Antibody Fv variants against a HicA family toxin

A lysine on a loop, just ahead of a largely hydrophobic helix, is the landmark of this site on a type II toxin-antitoxin system HicA family toxin from Pseudomonadota. No binder here has been made or assayed; all structures and outcomes are computed.

Target: MRYYLSTGKQDKNITAMRNNPRDWRIEQLESVAAHAGLKVRKNGGSLVVIQRDGCPLEVCVPARKPIKAVYVLQLLALIDWSPD

Starting Fv: VH: QVQLTESGPGLVAPSQSLSITCTVSGFGLNLYFMHWVRQPPGKGLEWLVVIITITYIYYNSALKSRLSISKDNSKSQVFLKMNSLQTDDTAMYYCARDFTPYYWGQGTTLTVSS VL: DIELTQSPATLSVTPGDSVSLSCRASQSIDDDLHWYQQKSHESPRLLIKYASELGSGIPSRFSGSGSGTDFTLSINSVETEDFGMYFCQQTDELTHTFGGGTKLEIK

Predicted complex (target, then binder):
């Protein structure tokens, strides 16, 4: 059944990132972050900063190809974080 | 104030298992990556393992068969187990907090000797 | 596995000298290279992150440069508290590695 896979593209990307954090592009990280309600800002072109309200940490991703696995895993940690 | 404190048995006989605990304060374990690193006396640093979540664990490939790691977020503790100890496992064992870069614990000494 | 080769193994200097320590990676690691100082009986202390970014509270006589495979830690006018071990670390992969270290000692 294919139709439910097409209704949550960013949810599919999050699942795929959890299975393999390699070979993602900065645009995909930005889209996943926005979908998860995270704040995304760009600092002068080469660095993308991803923040979650109330979280003491932010993810600072160099906007170069390919995106290293550590930044994908940091993004997933930010998505999964809860404030208690 | 961020603190990481390692605790372990100090002295163990060869062929036994190591169990050491990293107790943390001043931050929660649910966000950070936690590492173990060891340093034999007078030698360099050897990275052992990272736990990111209970499902994302990466081991030093040379030691993978002897290592296991776990954590308990509610107790603010990270646990390292190493089996089949030999005398060359004698070292200072550090835990480290990572999101970039490491914040190091004080270390705990393990001596493997009969 | 990414290997880091530090050179020299030992560097003997007089306080006030300026020195450079080398770390070479077996493959490109971009700027994912960090430097630590370790004094006797202490845990490592961060000096430089991401090849060139000075750590919090680190004196400006320390600086780092390089990218890709060749990296340098520079100490301008060595002070007596600077003697000890220096390690580089790569974080390009999730499986981290350290260089073998450079001992900075008094001549």
């Amino acid at each position: 059944m294919r139709y439910y896979l097409s209704t949550g593209k960013q949810d599919k990307n999050i699942t795929a990132m959890r299975n393999n954090p390699r070979d993602w592009r900065i645009e995909q990280l930005e889209s996943v972050a926005a979908h998860a309600g995270l704040k995304v800002r760009k600092n002068g072109g080469s660095l993308v900063v991803i923040q979650r309200d109330g979280c003491p940490l932010e993810v600072c991703v160099p906007a170069r190809k390919p995106i290293k696995a550590v930044y994908v895993l940091q993004l997933l940690a930010l998505i999964d974080w809860s404030p208690d | 104030q961020v603190q990481l404190t390692e605790s372990g048995p100090g002295l163990v006989a060869p062929s036994q298992s190591l169990s050491i605990t990293c107790t943390v304060s001043g931050f929660g374990l649910n966000l950070y990556f936690m590492h173990w690193v060891r340093q034999p006396p007078g030698k360099g640093l050897e990275w052992l393992v990272v736990i990111i979540t209970i499902t994302y664990i990466y081991y030093n490939s040379a030691l993978k068969s002897r290592l296991s790691i776990s954590k308990d977020n509610s107790k603010s503790q990270v646990f390292l187990k190493m089996n089949s100890l030999q005398t060359d496992d004698t070292a200072m064992y550090y835990c480290a907090r990572d999101f970039t870069p490491y914040y190091w614990g004080q270390g705990t000494t393990l001596t493997v000797s009969s | 596995d990414i290997e880091l080769t530090q050179s020299p193994a030992t560097l003997s200097v007089t306080p006030g000298d300026s020195v450079s320590l080398s770390c070479r990676a077996s493959q490109s690691i971009d700027d994912d290279l960090h430097w630590y100082q370790q004094k006797s009986h202490e845990s490592p202390r961060l000096l430089i992150k991401y090849a060139s970014e000075l750590g919090s509270g680190i004196p400006s006589r320390f600086s780092g440069s390089g990218s890709g495979t060749d990296f340098t830690l520079s100490i301008n006018s060595v002070e007596t508290e600077d003697f000890g071990m220096y390690f580089c670390q790569q974080t390009d992969e999730l499986t981290h590695t350290f260089g073998g270290g450079t001992k900075l000692e008094i001549k």

HC and LC mark the binder's heavy and light chains, each numbered sequentially. At the start, the lysine, target K68, forms salt bridges with LC D30, D32 and D92. HC F33, HC Y56 and LC L94 meet the helix around target L73, while HC L31, Y32 and F99 gather around target L57.

Step 1. Against the starting design, Y to L at HC position 58 likely wins on binding. This CDR-H2 tyrosine only grazes target P21 and L73, and the leucine has no steady contact. HC Y56 loses its packing and backbone hydrogen bond with target R18, and LC L94 leaves target A69. These contacts do not explain the gain. The variant becomes the current lead.

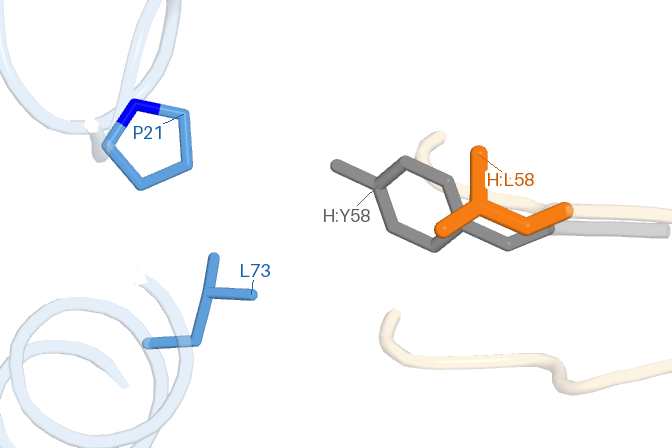
Y to L at HC position 58, with the old side chain gray, the new one orange, and target P21 and L73 blue. Here and below, any dashes link polar atoms that lie close in one sampled model; only those that persist from model to model count as bonds in the text.

Step 2. Modelling of I to V at HC position 52 with D to Y at LC position 92 places the pair far below the current lead. HC I52 packs against target L73, and LC D92, in CDR-L3, pairs with target K68. The variant has no reliable pose. Either the shorter hydrophobic side chain or the missing charge could be responsible.

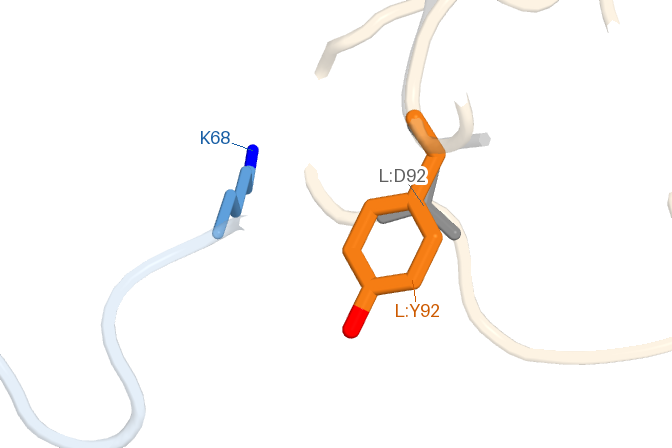
D to Y at LC position 92, with target K68.

Step 3. With D to Q at LC position 32, the binder is predicted to hold the target much less firmly. The CDR-L1 aspartate forms a salt bridge with target K68, whereas the neutral glutamine finds no steady partner. LC D30 also loses its bridge to that lysine, suggesting that these acids work together.

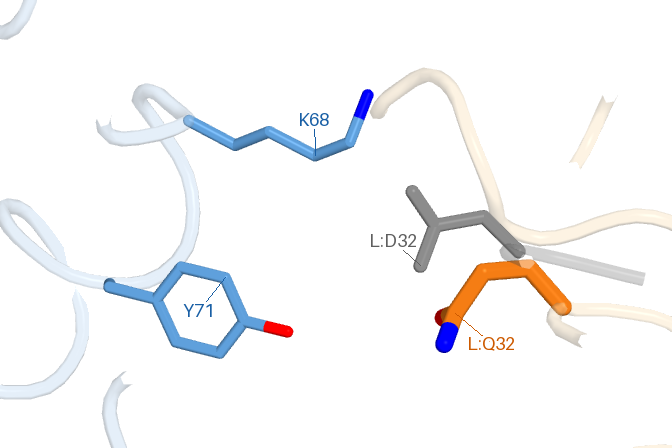
D to Q at LC position 32, with target K68 and Y71.

Step 4. Under T to S at HC position 53 and D to Y at LC position 92, interaction with the target is expected to be strongly disfavoured. No dependable pose emerges. HC T53 has no steady contact to lose, so suspicion falls on the LC D92 bridge to target K68, though neither replacement is isolated.

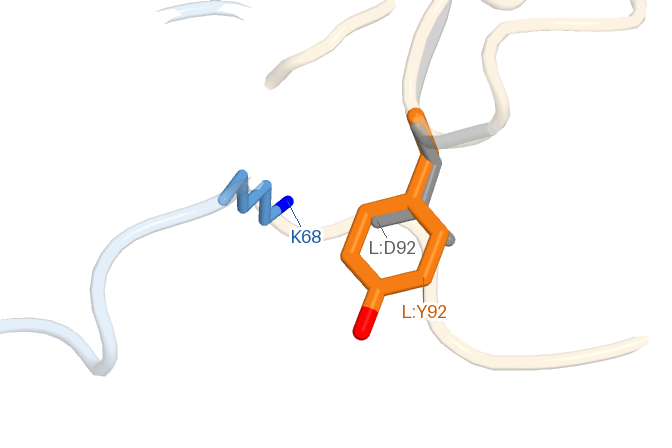
D to Y at LC position 92, laid onto the earlier design's pose, with target K68.

Step 5. The computed outcome of L to Y at HC position 31 is a greatly destabilized complex. This CDR-H1 leucine nestles against target C55, P56, L57 and W81. With tyrosine the pose is uncertain, possibly because a long, rigid ring with a polar tip fits this hydrophobic patch poorly.

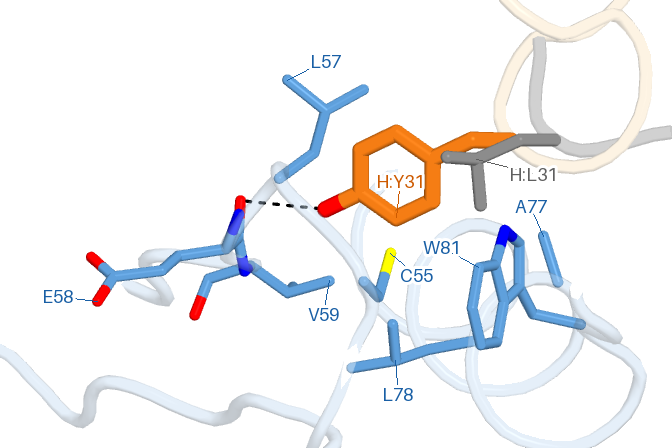
L to Y at HC position 31, with target residues including C55, L57 and W81.

Step 6. Against the current lead, I to S at HC position 54 with F to W at HC position 99 likely wins on binding. Position 54 has no steady contact either way. In CDR-H3, the phenylalanine packs against target L57, V59 and Q74. Tryptophan gives up V59, reaches target A77 and L78, and hydrogen-bonds to the backbone of target E58. Its broader ring and NH donor plausibly explain the gain, although the serine may contribute. Both replacements carry forward.

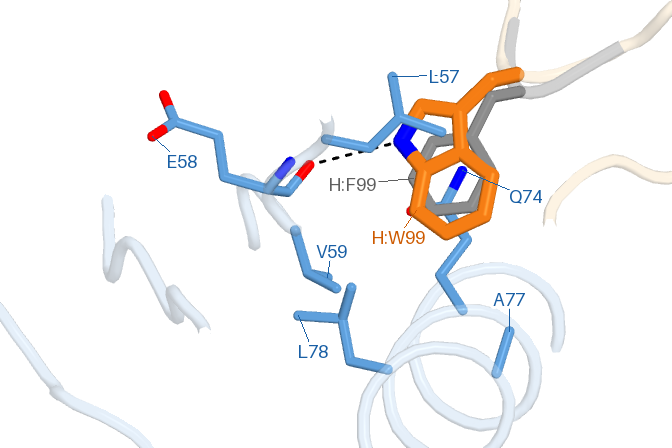
F to W at HC position 99, with target L57, E58, V59, Q74, A77 and L78.

Step 7. Modelling puts L to D at HC position 31 with D to N at LC position 92 far below the current lead, without a reliable pose. The first brings a charge to the hydrophobic patch at target C55, P56, L57 and W81. The second neutralizes a partner of target K68. Either could be costly.

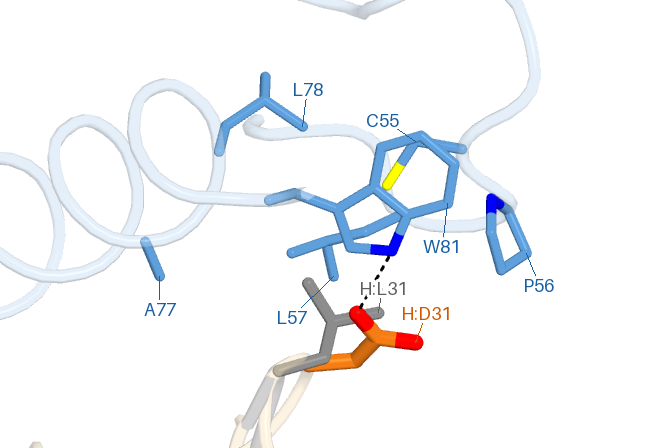
L to D at HC position 31, with target C55, P56, L57, A77, L78 and W81.

Step 8. With I to K at HC position 52 and D to E at LC position 32, the predicted hold is much weaker. The pose is unresolved. Lysine replaces a light hydrophobic touch on target L73 with a charge, while glutamate keeps the charge facing target K68 but lengthens its reach. Whether glutamate alone is tolerated remains open.

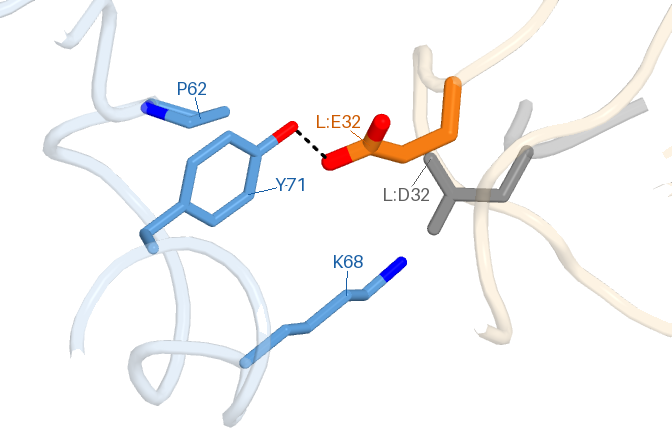
D to E at LC position 32, with target P62, K68 and Y71.

Step 9. Under W to Q at HC position 99 and D to N at LC position 92, interaction should be strongly disfavoured, according to the model. No trustworthy pose is found. The pair removes both the ring lying against target L57, Q74, A77 and L78 and an acid paired with target K68, so the cost cannot be apportioned.

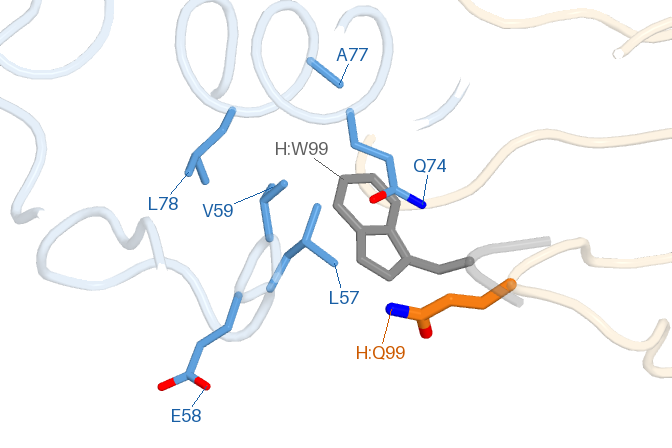
W to Q at HC position 99, with target residues including L57, E58 and L78.

Step 10. E to W at LC position 93 is computed to destabilize the complex. This CDR-L3 glutamate bridges to target R22 in the starting design but has no steady contact in the current lead, and tryptophan makes none either. The contacts leave the loss unexplained.

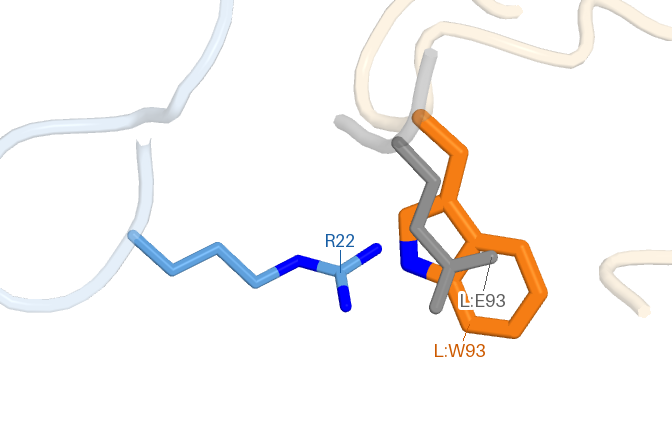
E to W at LC position 93, with target R22.

Step 11. Against the current lead, T to L at HC position 53 with T to R at HC position 55 likely wins on binding. Neither CDR-H2 threonine has a steady contact, nor does the new arginine. The leucine packs against target L76 and A77, and HC L31 gains target L78. Wider hydrophobic coverage of the helix is a reasonable explanation, but the pair is not separated. Both carry forward.

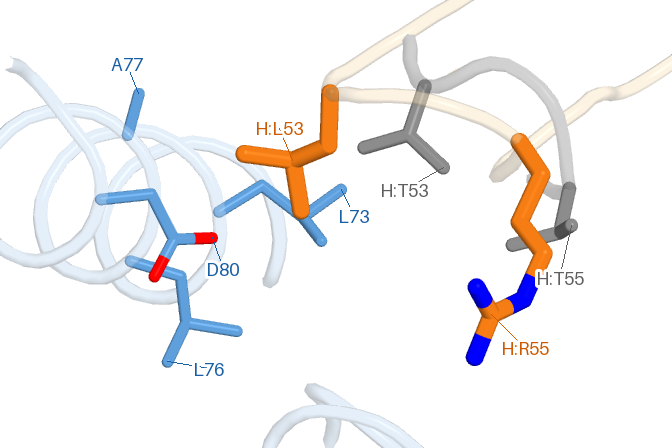
T to L at HC position 53 and T to R at HC position 55, with target L73, L76, A77 and D80.

Step 12. Modelling of Y to V at HC position 32 with L to Y at LC position 94 places the variant far below the current lead. Valine only brushes target L57, where the HC tyrosine packs. LC L94 covers target A69, V70 and L73, but its replacement keeps only L73. HC L31 also loses target P56, and HC W99 loses target L78. Packing appears to loosen across the interface.

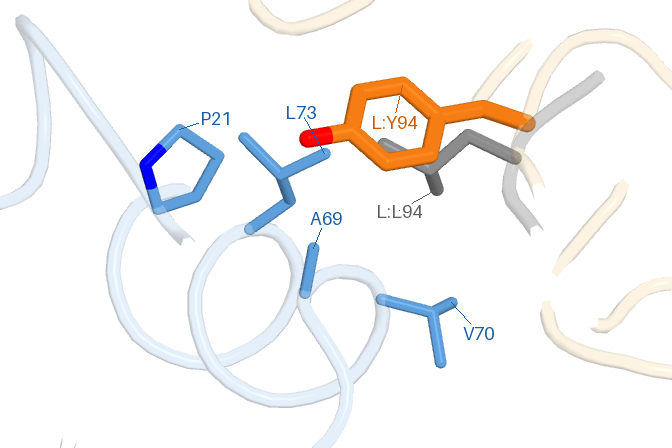
L to Y at LC position 94, with target P21, A69, V70 and L73.

Step 13. With T to P at LC position 95, the binder is expected to grip the target far less firmly. The threonine has no steady contact, yet the variant lacks a reliable pose. Proline restricts the backbone and may distort the loop that presents LC D92 and L94.

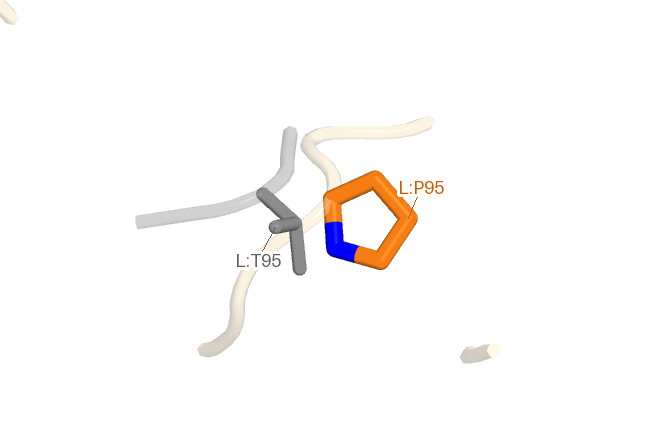
T to P at LC position 95, laid onto the earlier design's pose, with no target residue close enough to draw.

Step 14. Under W to K at HC position 99 and D to Q at LC position 32, the predicted interaction is strongly disfavoured. Lysine keeps the hydrogen bond to the target E58 backbone but none of the ring's packing, and HC L31 loses target A77 and L78. Glutamine again fails to engage target K68. That replacement is already costly alone in step 3, so the lysine's share is unclear.

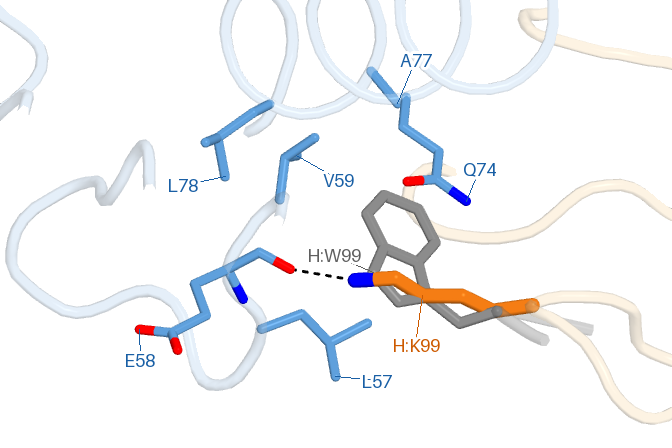
W to K at HC position 99, with target residues including L57, E58 and L78.

Step 15. D to Y at LC position 32 leaves the computed stability of the complex about unchanged. Tyrosine trades the salt bridge for packing against target K68 and a hydrogen bond to target Y71, and the LC D92 backbone gains a hydrogen bond to K68. LC D30 loses its bridge to K68, and LC L94 loses target A69. The new contacts seem to offset the losses, compensation that glutamine does not offer. The current lead keeps aspartate.

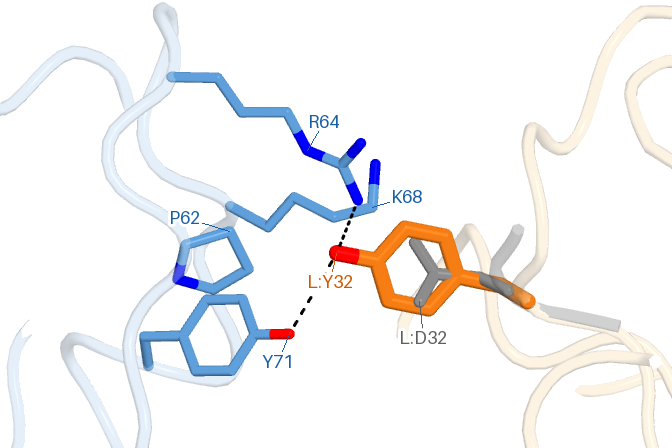
D to Y at LC position 32, with target P62, R64, K68 and Y71.

Step 16. Against the current lead, F to L at HC position 33 likely loses heavily on binding. The CDR-H1 ring lies against target V70, L73 and Q74. Leucine has no steady contact, and HC L31 loses target P56. Hydrophobicity alone seems insufficient without the ring's reach and flat face.

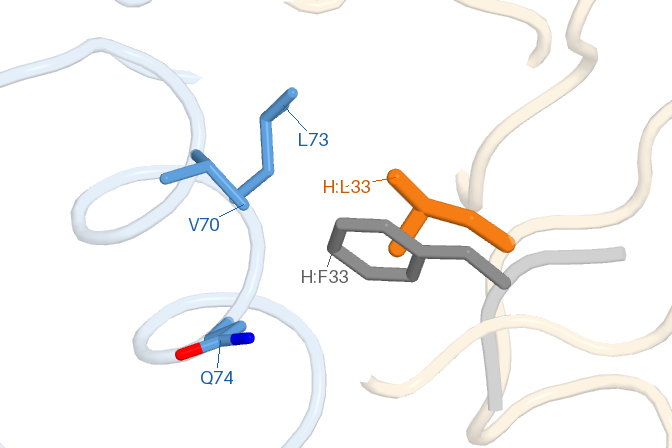
F to L at HC position 33, with target V70, L73 and Q74.

Step 17. Modelling ranks Y to L at HC position 56 with D to Y at LC position 92 far below the current lead. The HC tyrosine packs against target P21 and L73, and the LC aspartate bridges to target K68. Without them no dependable pose emerges, as with every variant replacing LC D92, although that position never changes alone.

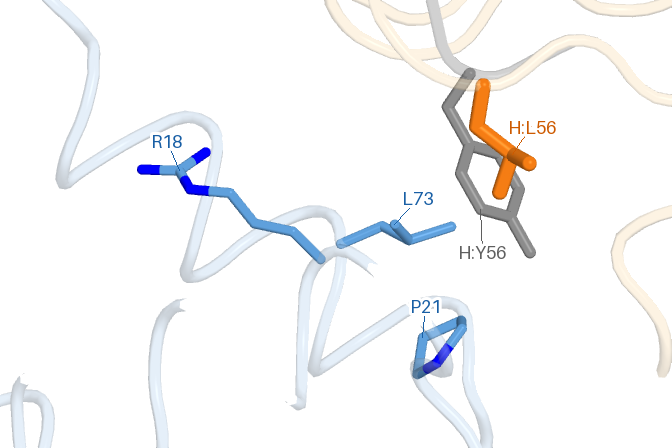
Y to L at HC position 56, laid onto the earlier design's pose, with target R18, P21 and L73.

The best design overall comes from step 11 and carries HC L53, S54, R55, L58 and W99, with the LC unchanged. Its predicted binding is far better than the start's, and its modelled interface is confident.

Final Fv: VH: QVQLTESGPGLVAPSQSLSITCTVSGFGLNLYFMHWVRQPPGKGLEWLVVIILSRYILYNSALKSRLSISKDNSKSQVFLKMNSLQTDDTAMYYCARDWTPYYWGQGTTLTVSS VL: DIELTQSPATLSVTPGDSVSLSCRASQSIDDDLHWYQQKSHESPRLLIKYASELGSGIPSRFSGSGSGTDFTLSINSVETEDFGMYFCQQTDELTHTFGGGTKLEIK

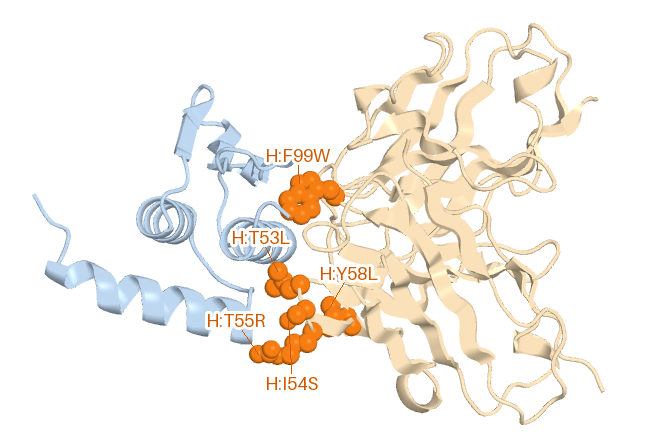
The final complex, with the target pale blue, the binder pale orange, and side chains that differ from the start as orange spheres.

For this target, the predictions favor close hydrophobic packing along the helix and the patch around target L57. They support leucine at HC 31 and phenylalanine at HC 33. Evidence from paired replacements also points to tryptophan at HC 99, combining packing with a backbone hydrogen bond, and to leucines at HC 53 and LC 94. HC Y32, I52 and Y56 complete this surface. Around target K68, the predictions favor keeping aspartates at LC 30, 32 and 92, with tyrosine a roughly equal alternative at LC 32.

The replacements to avoid, on these predictions, are tyrosine at HC 31, leucine at HC 33, glutamine at LC 32, tryptophan at LC 93 and proline at LC 95. Removing the acid at LC 92 also looks risky.